A binder at this site on a nitroreductase family deazaflavin-dependent oxidoreductase from a Chloroflexia bacterium faces mixed chemistry: strand backbone and flexible loops lie beside charged groups and aromatic rings. Any polar group it buries needs a partner to replace the water displaced. The starting design is an 88-residue helical minibinder. All structures and binding changes are computed from predicted interfaces, not measured.

Target sequence: MTTMETPPFDPGTQLGYLETIGRVSGQPRLTEIWFGYENNAIYILSGGGLGKDWVRNFQKTPQVRFRVGESWVSGTARVVDDPVLEARIRRVVAGKYYHFNPDGEEPLPNSWSKTATPVAIDLD

Starting design, the initial lead: SERREYRGLFEKLFQFVQDLEDSGSGSLSDEEVSAISKILEKLMKYFSDRHDPIYDLLAEAHNAVKAGDVEQFKFTVKILEKLVKRYL

Here is the predicted structure of the unmutated complex.
């Protein structure tokens, strides 16, 4: 379906680096993070609800950058409240890190995968 | 140094899981739960800001050990170990 678009990075890379603008300092802040990729978007799950600094940062300044290996992309970050997209984010991210096919029937494996805050970065 | 301190704590955590695997134990004593919880809580202070997946894995391991879920605890720490050894 989406094989016509290939991102400029390997979506299988274990760690990405999210750059947000500090909501107090105004300075770039870099967060080491797990991620998935689908449909020209970066998917993230994060524990701690909305309390993480990087979440608070992008809620103020949604324009962010993301690095995989040496490749940088930019996009617009948001907390996802659409239940269909939320469910897909959980499958894609958890499937990557807990080794199951996101299109399969395996249940989500732990509390984090079921309850972490779903975030999408729509890439430019 | 901060790096030397948290590396020592990780080594204790990883050795504890290896010892559980070697013994075949399916349960944790109250003393084990207390000791491991303290290690995890100290590590969570070192990684609360910039290392999102390390922090979340530590929190998941902490929840598992508190719940007595030995299999989830061991599984989570093995994933954490791979990340720590590659990137720290």
């Amino acid at each position: 379906m989406t094989t016509m678009e290939t991102p400029p990075f390997d979506p299988g890379t274990q760690l990405g680096y999210l750059e947000t603008i500090g909501r107090v300092s105004g300075q770039p802040r870099l967060t080491e993070i797990w991620f998935g990729y689908e449909n020209n978007a970066i998917y993230i799950l994060s524990g701690g609800g909305l309390g993480k600094d990087w979440v608070r940062n992008f809620q103020k300044t949604p324009q962010v950058r993301f690095r995989v290996g040496e490749s940088w992309v930019s996009g617009t970050a948001r907390v996802v409240d659409d239940p269909v997209l939320e469910a897909r984010i959980r499958r894609v991210v958890a499937g990557k890190y807990y080794h199951f096919n996101p299109d399969g029937e395996e249940p989500l494996p732990n509390s984090w995968s079921k309850t972490a805050t779903p975030v999408a970065i729509d890439l430019d | 140094s901060e790096r030397r301190e948290y590396r020592g704590l990780f080594e204790k955590l990883f050795q504890f899981v290896q010892d559980l695997e070697d013994s075949g134990s399916g349960s944790l004593s109250d003393e084990e739960v207390s000791a491991i919880s303290k290690i995890l809580e100290k590590l969570m202070k070192y990684f609360s800001d910039r290392h999102d997946p390390i922090y979340d894995l530590l929190a998941e391991a902490h929840n598992a050990v508190k719940a007595g879920d030995v299999e989830q605890f061991k599984f989570t720490v093995k994933i954490l170990e791979k990340l720590v050894k590659r990137y720290l």

Trial 1 introduces D52F/P53Q/D56E, and the predicted verdict for binding is severe impairment. In the current lead, helix 3 residues Asp52 and Asp56 form salt bridges with target Lys52, while Pro53 lies against target Glu32, Ile33 and Trp34. The variant has no reliable placement. Losing one carboxylate and displacing another may disrupt this polar cluster.

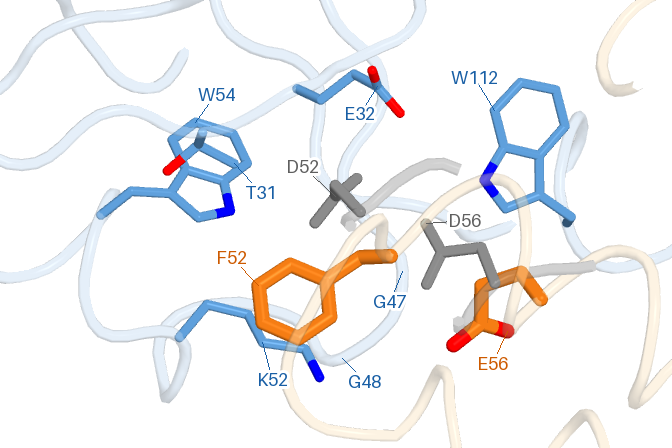
D56E and D52F near target Glu32, Lys52, Trp54 and Trp112, with old side chains gray, new ones orange and target residues blue. Only one of the repeated predictions is pictured each time, with dashes for its possible hydrogen bonds; the text counts only contacts that most of the models share.

Trial 2 is D30E/L57P. Predicted outcome: a large loss of affinity. Binder Asp30, in helix 2, has no lasting target contact, whereas Leu57, in helix 3, rests on target Trp34. No dependable pose emerges, leaving the cause unresolved.

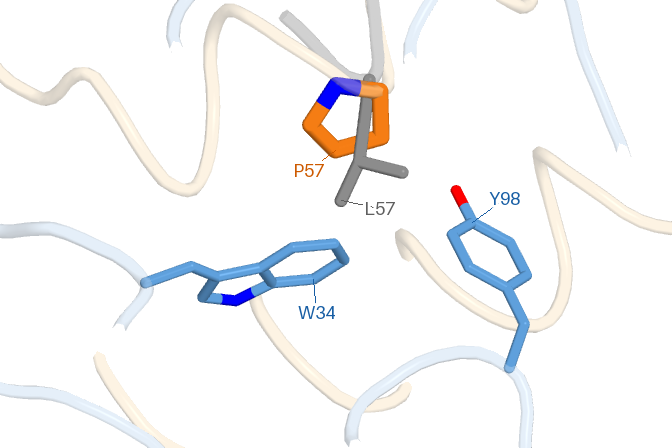
L57P, overlaid on the earlier pose, with target Trp34 and Tyr98.

In trial 3, model output for L28F/D52Q/H62L is greatly impaired binding. Binder positions 28 and 62 stay off the interface. Gln52 keeps hydrogen bonds to target Glu32 and Trp54, but neither it nor Asp56 forms a salt bridge with target Lys52. Binder Ser48 gains a backbone bond to that lysine, while Arg50 loses its backbone pairing with target Glu32. No single mutation can be blamed.

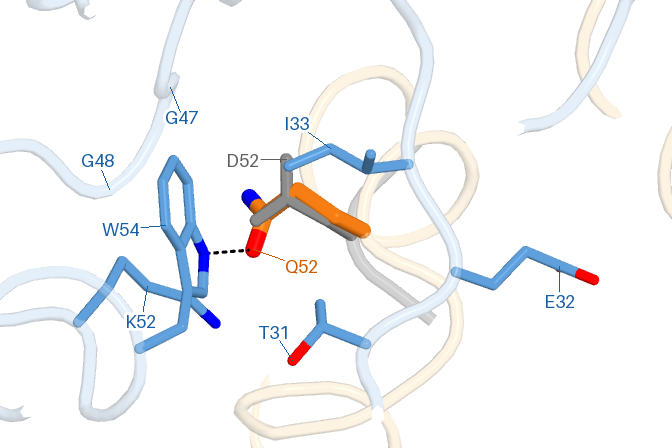
D52Q with target Glu32, Ile33, Lys52 and Trp54.

With L57A/E60D/F75Y in trial 4, predicted binding is severely impaired. The lead's Glu60, in helix 3, hydrogen-bonds to the backbone of target Ser111 and Trp112, and Phe75, in helix 4, contacts target Tyr98. The variant's position is uncertain; aspartate may fall short of that backbone, and alanine offers target Trp34 little surface.

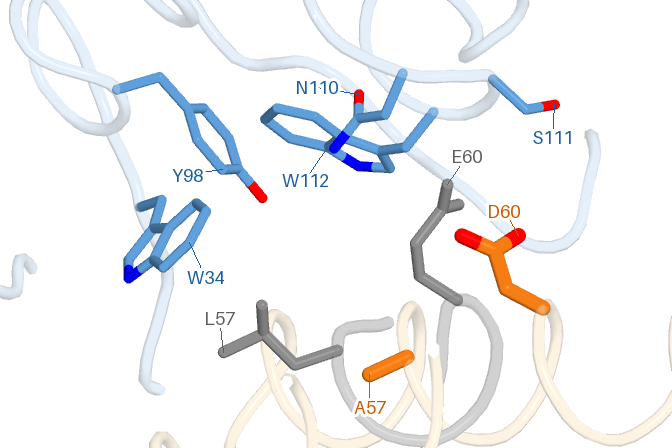
E60D and L57A with target Trp34, Asn110, Ser111 and Trp112.

Trial 5, D52N/D56P/L57I, brings a large predicted loss of affinity. No convincing complex forms. Both of the binder's salt bridges to target Lys52 become impossible, and proline cannot reproduce the side-chain hydrogen bonding of Asp56, which engages target Gly47 and Trp112 in the lead.

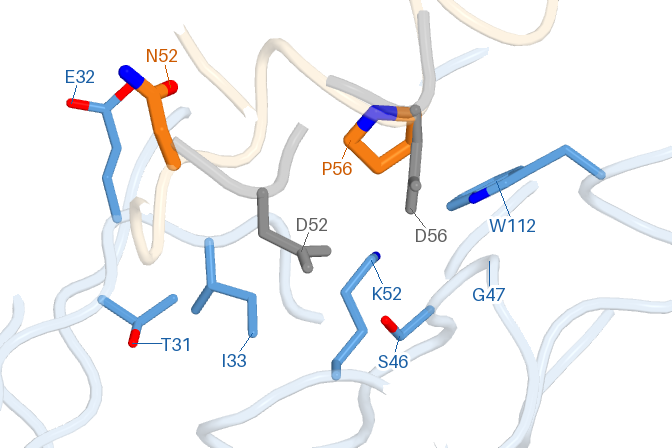
D52N and D56P, overlaid on the earlier pose, with target Glu32, Gly47, Lys52 and Trp112.

For D52I/L57M/E60L in trial 6, the model gives much weaker binding. The variant cannot be placed reliably. Methionine keeps binder position 57 nonpolar, but hydrocarbon at 52 and 60 plausibly leaves target Trp54 and the Ser111–Trp112 backbone without hydrogen-bond partners.

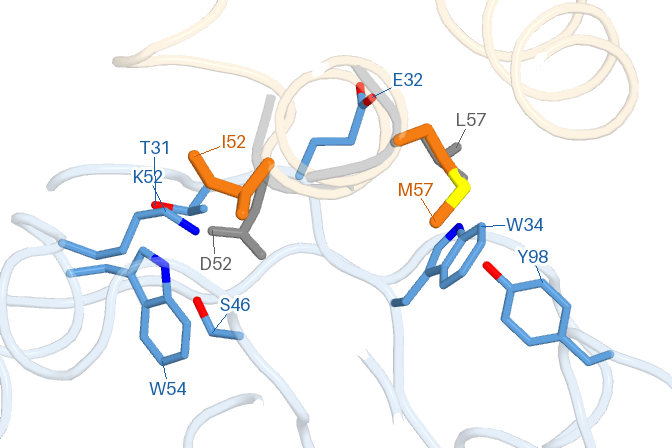
D52I and L57M, overlaid on the earlier pose, with target Glu32, Trp34, Lys52 and Trp54.

If D52Q/L57P is introduced, as in trial 7, the predicted verdict is severe impairment. The pair removes a charge facing target Lys52 and shortens the side chain on target Trp34. Without a trustworthy pose, contacts offer no explanation.

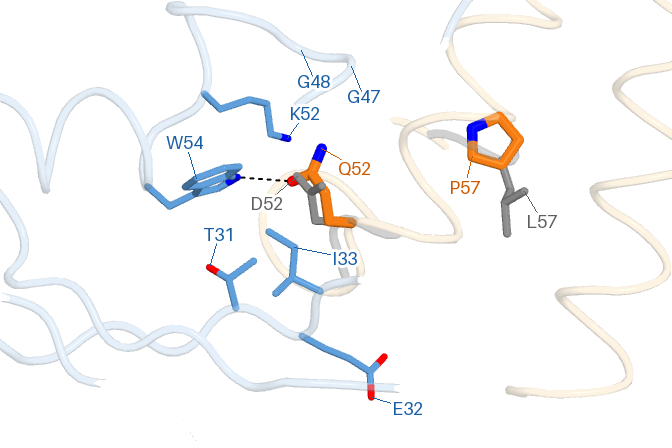
D52Q and L57P with target Glu32, Ile33, Lys52 and Trp54.

Trial 8 is Y55M/D56Q/I79H. Predicted outcome: a large loss of affinity. In the lead, Tyr55 lies against target Lys52, and Ile79, in helix 4, against target Trp34 and Tyr98. The variant finds no clear placement. Polar histidine may suit those rings poorly, although the changes to Tyr55 and Asp56 could also contribute.

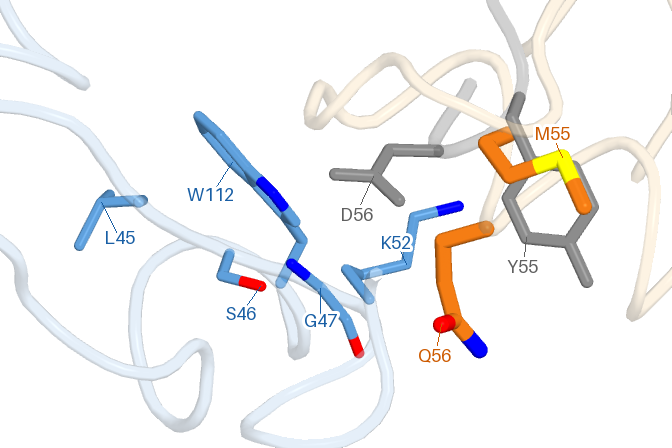
D56Q and Y55M with target Gly47, Lys52 and Trp112.

In trial 9, model output for D52Q/P53A/L57P is improved binding. Binder Ala53 retains proline's packing and adds a backbone hydrogen bond to target Glu32. Gln52 keeps its bonds to target Glu32 and Trp54 and adds others to Ser46 and the Gly47 backbone, while Pro57 rests on target Trp34. Binder Ser48 and Asn63 gain bonds to target Lys52 and Ser111, respectively, though the salt bridges to Lys52 disappear.

Only P53A separates this variant from trial 7, so it is decisive in this background, probably because alanine supplies the backbone NH that proline lacks. All three mutations enter the current lead.

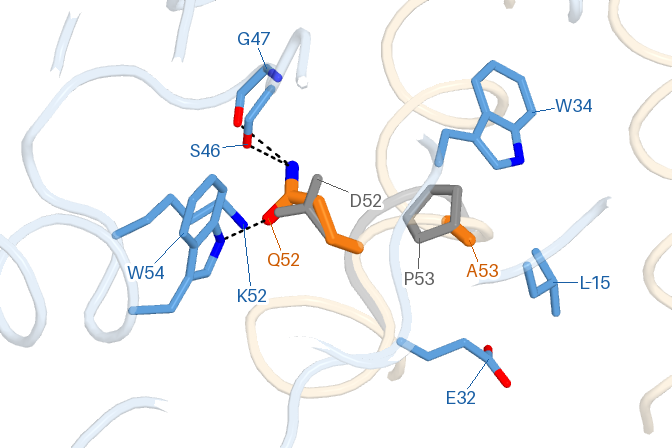
D52Q and P53A with target Glu32, Trp34, Ser46, Gly47 and Trp54.

With Q52V/A53F/F75Y in trial 10, predicted binding is severely impaired. Backbone pairing with target Glu32 survives, and binder Phe53 additionally reaches target Leu15. However, Val52 loses the bonds to target Ser46, Gly47 and Trp54, which extra packing apparently cannot replace. Binder Tyr75 stays on target Tyr98, but Thr76 loses its hydrogen bond there.

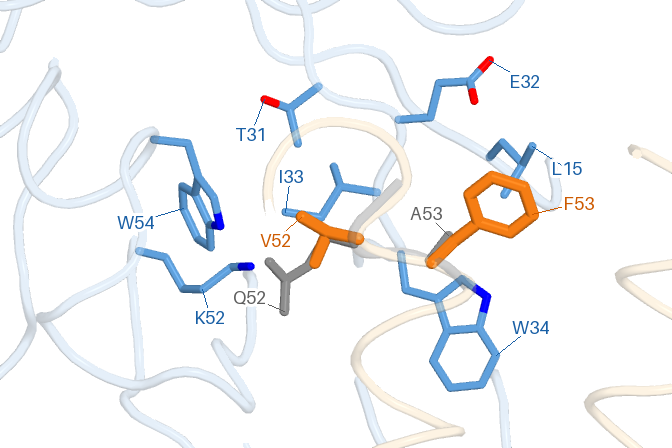
Q52V and A53F with target Leu15, Glu32, Ile33 and Trp54.

Trial 11, S48T/P57L/E60Q, brings a large predicted loss of affinity. Binder Thr48 and Leu57 keep their predecessors' contacts. Gln60 bonds to target Tyr98 and Asn110 instead of the Ser111–Trp112 backbone, and binder Ala53, Tyr55 and Asn63 lose some packing. A carboxylate, which accepts hydrogen bonds through both oxygens, probably suits that backbone better.

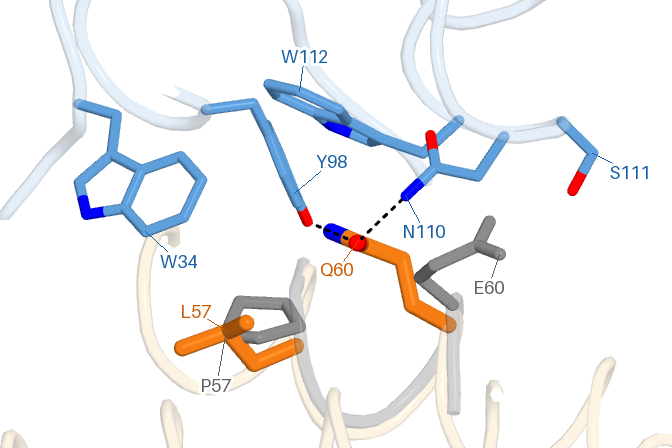
E60Q and P57L with target Trp34, Tyr98, Asn110, Ser111 and Trp112.

For A53V/E60L/I79R in trial 12, the model gives much weaker binding. No reliable pose results. Valine adds bulk beside target Glu32, leucine removes the binder's Glu60 carboxylate, and arginine brings charge to target Trp34 and Tyr98; any could contribute.

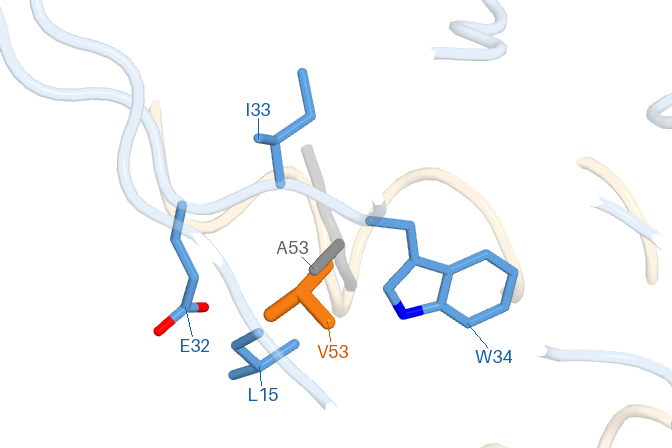
A53V, overlaid on the earlier pose, with target Leu15, Glu32, Ile33 and Trp34.

If F75Y/I79Y is introduced, as in trial 13, the predicted verdict is severe impairment. Binder Tyr75 and Tyr79 gain hydrogen bonds to target His99 and Gln14, respectively. Yet position 79 keeps only its packing on target Trp34, leaving Tyr98, and binder Thr76 loses its bond to Tyr98. The new polar contacts seem a poor exchange for a close fit around that ring.

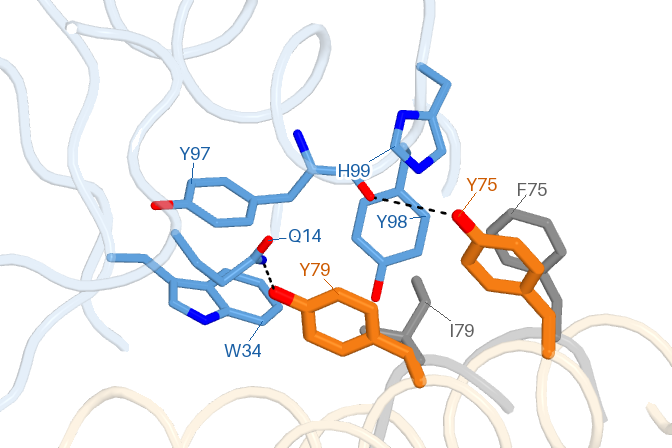
I79Y and F75Y with target Gln14, Trp34, Tyr98 and His99.

Trial 14 is Y46I/I54V. Predicted outcome: a gain of affinity. Binder position 46, in helix 2, stays off the target, and position 54, in helix 3, only grazes target Glu32 before and after. Binder Leu83 shifts from target Gln14 and Trp34 to Leu15, and Thr76 loses its bond to target Tyr98. These contacts do not readily explain the gain, which may reflect packing within the binder. Both mutations join the current lead.

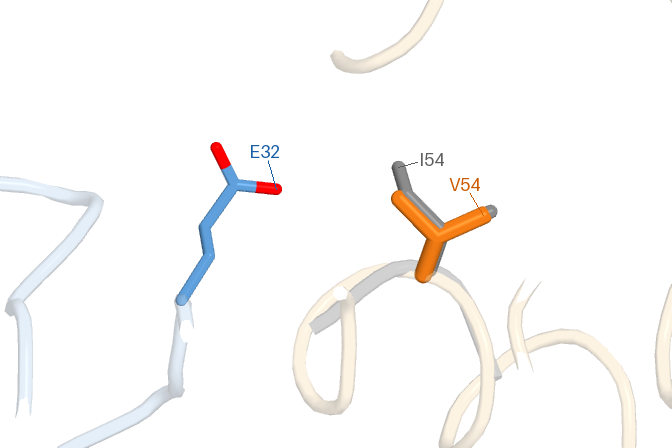
I54V with target Glu32.

In trial 15, model output for R50E/Q52E/Q72L is greatly impaired binding. Binder Glu50 and Asp49 form salt bridges with target Arg29, and Glu52 with target Lys52, while Leu72 remains on target Asn110. However, position 52 loses its bonds to target Ser46, Gly47 and Trp54, and binder His51 its bond to target Glu32. The added charge pairs apparently fail to compensate.

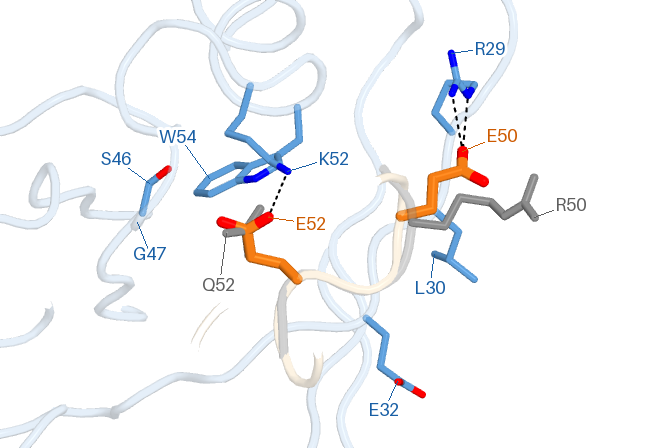
Q52E and R50E with target Arg29, Glu32, Ser46, Lys52 and Trp54.

With Q52P/P57L/T76S in trial 16, predicted binding is severely impaired. The variant lacks a credible placement. Proline removes both the backbone NH and the side-chain amide of binder Gln52, a likely cause, although the changes facing target Trp34 and Tyr98 are not tested separately.

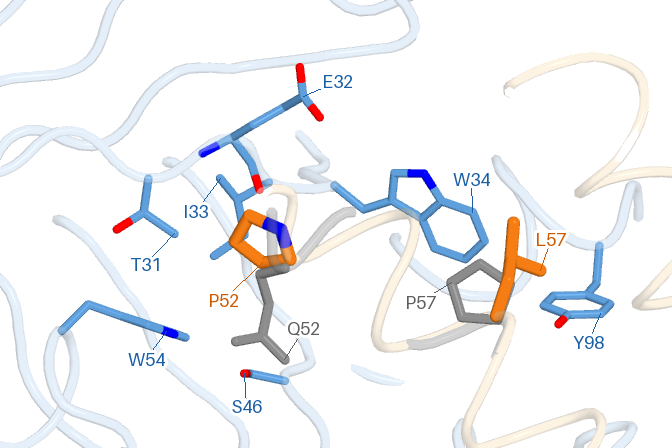
Q52P and P57L, overlaid on the earlier pose, with target Glu32, Trp34, Ser46 and Trp54.

Trial 17, A59L/N63L, brings a predicted gain of affinity. In helix 3, Leu59 reaches target Gly47, where alanine made no lasting contact, and Leu63 packs against target Ser111 without asparagine's hydrogen bond. Binder Gln72 leaves target Asn110 for Leu108 and the Pro109 backbone, and Phe75 also meets target Leu108. Broader nonpolar contact probably outweighs the lost bond, though neither leucine is isolated. Both are kept.

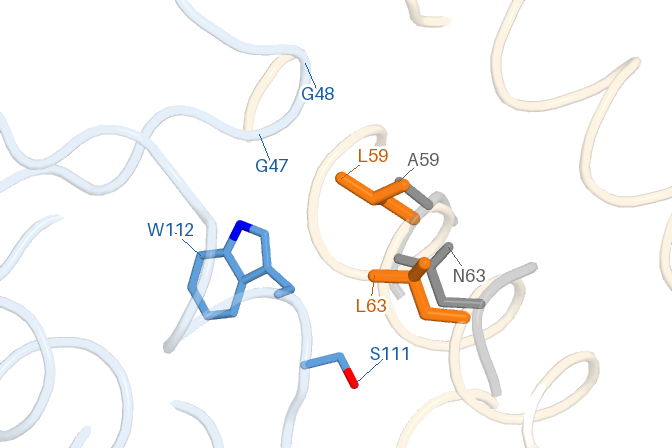
N63L and A59L with target Gly47, Gly48, Ser111 and Trp112.

The best design overall carries Y46I/D52Q/P53A/I54V/L57P/A59L/N63L. It is predicted to bind far better than the starting design, with a confidently modelled interface.

Final sequence: SERREYRGLFEKLFQFVQDLEDSGSGSLSDEEVSAISKILEKLMKIFSDRHQAVYDPLLEAHLAVKAGDVEQFKFTVKILEKLVKRYL

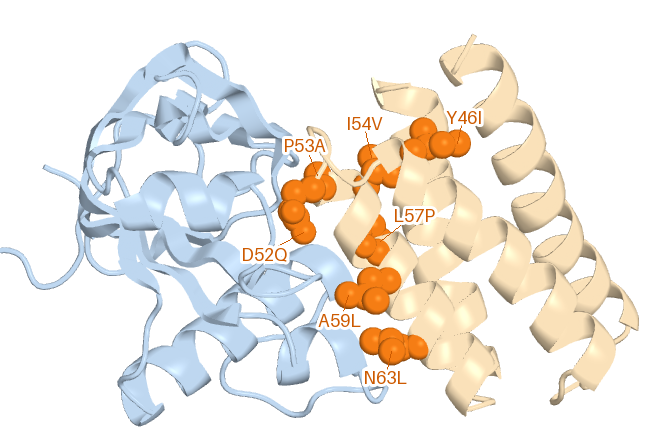
The final complex, with the target pale blue, the binder pale orange and side chains that differ from the start as orange spheres.

The predictions favor a binder that pairs its backbone with target Glu32 through positions 50, 52 and 53. Position 53 is best small with a free NH, as in alanine, and 52 suits glutamine, whose amide reaches target Gly47 and Trp54. The favored designs retain Asp56 for target Gly47 and Trp112, and Glu60 for the target's Ser111–Trp112 backbone.

Around this polar center, they favor largely nonpolar packing: Pro57 on target Trp34, leucines at 59 and 63 on target Gly47 and Ser111, Phe75 and Ile79 around target Tyr98, and Leu83 and Tyr87 on target Leu15. The predictions argue against hydrocarbon side chains at 52 or 60, proline at 52 or 56, larger polar residues at 79, and trading the central hydrogen bonds for salt bridges. Because mutations are always tested in groups, most of these preferences remain inferences.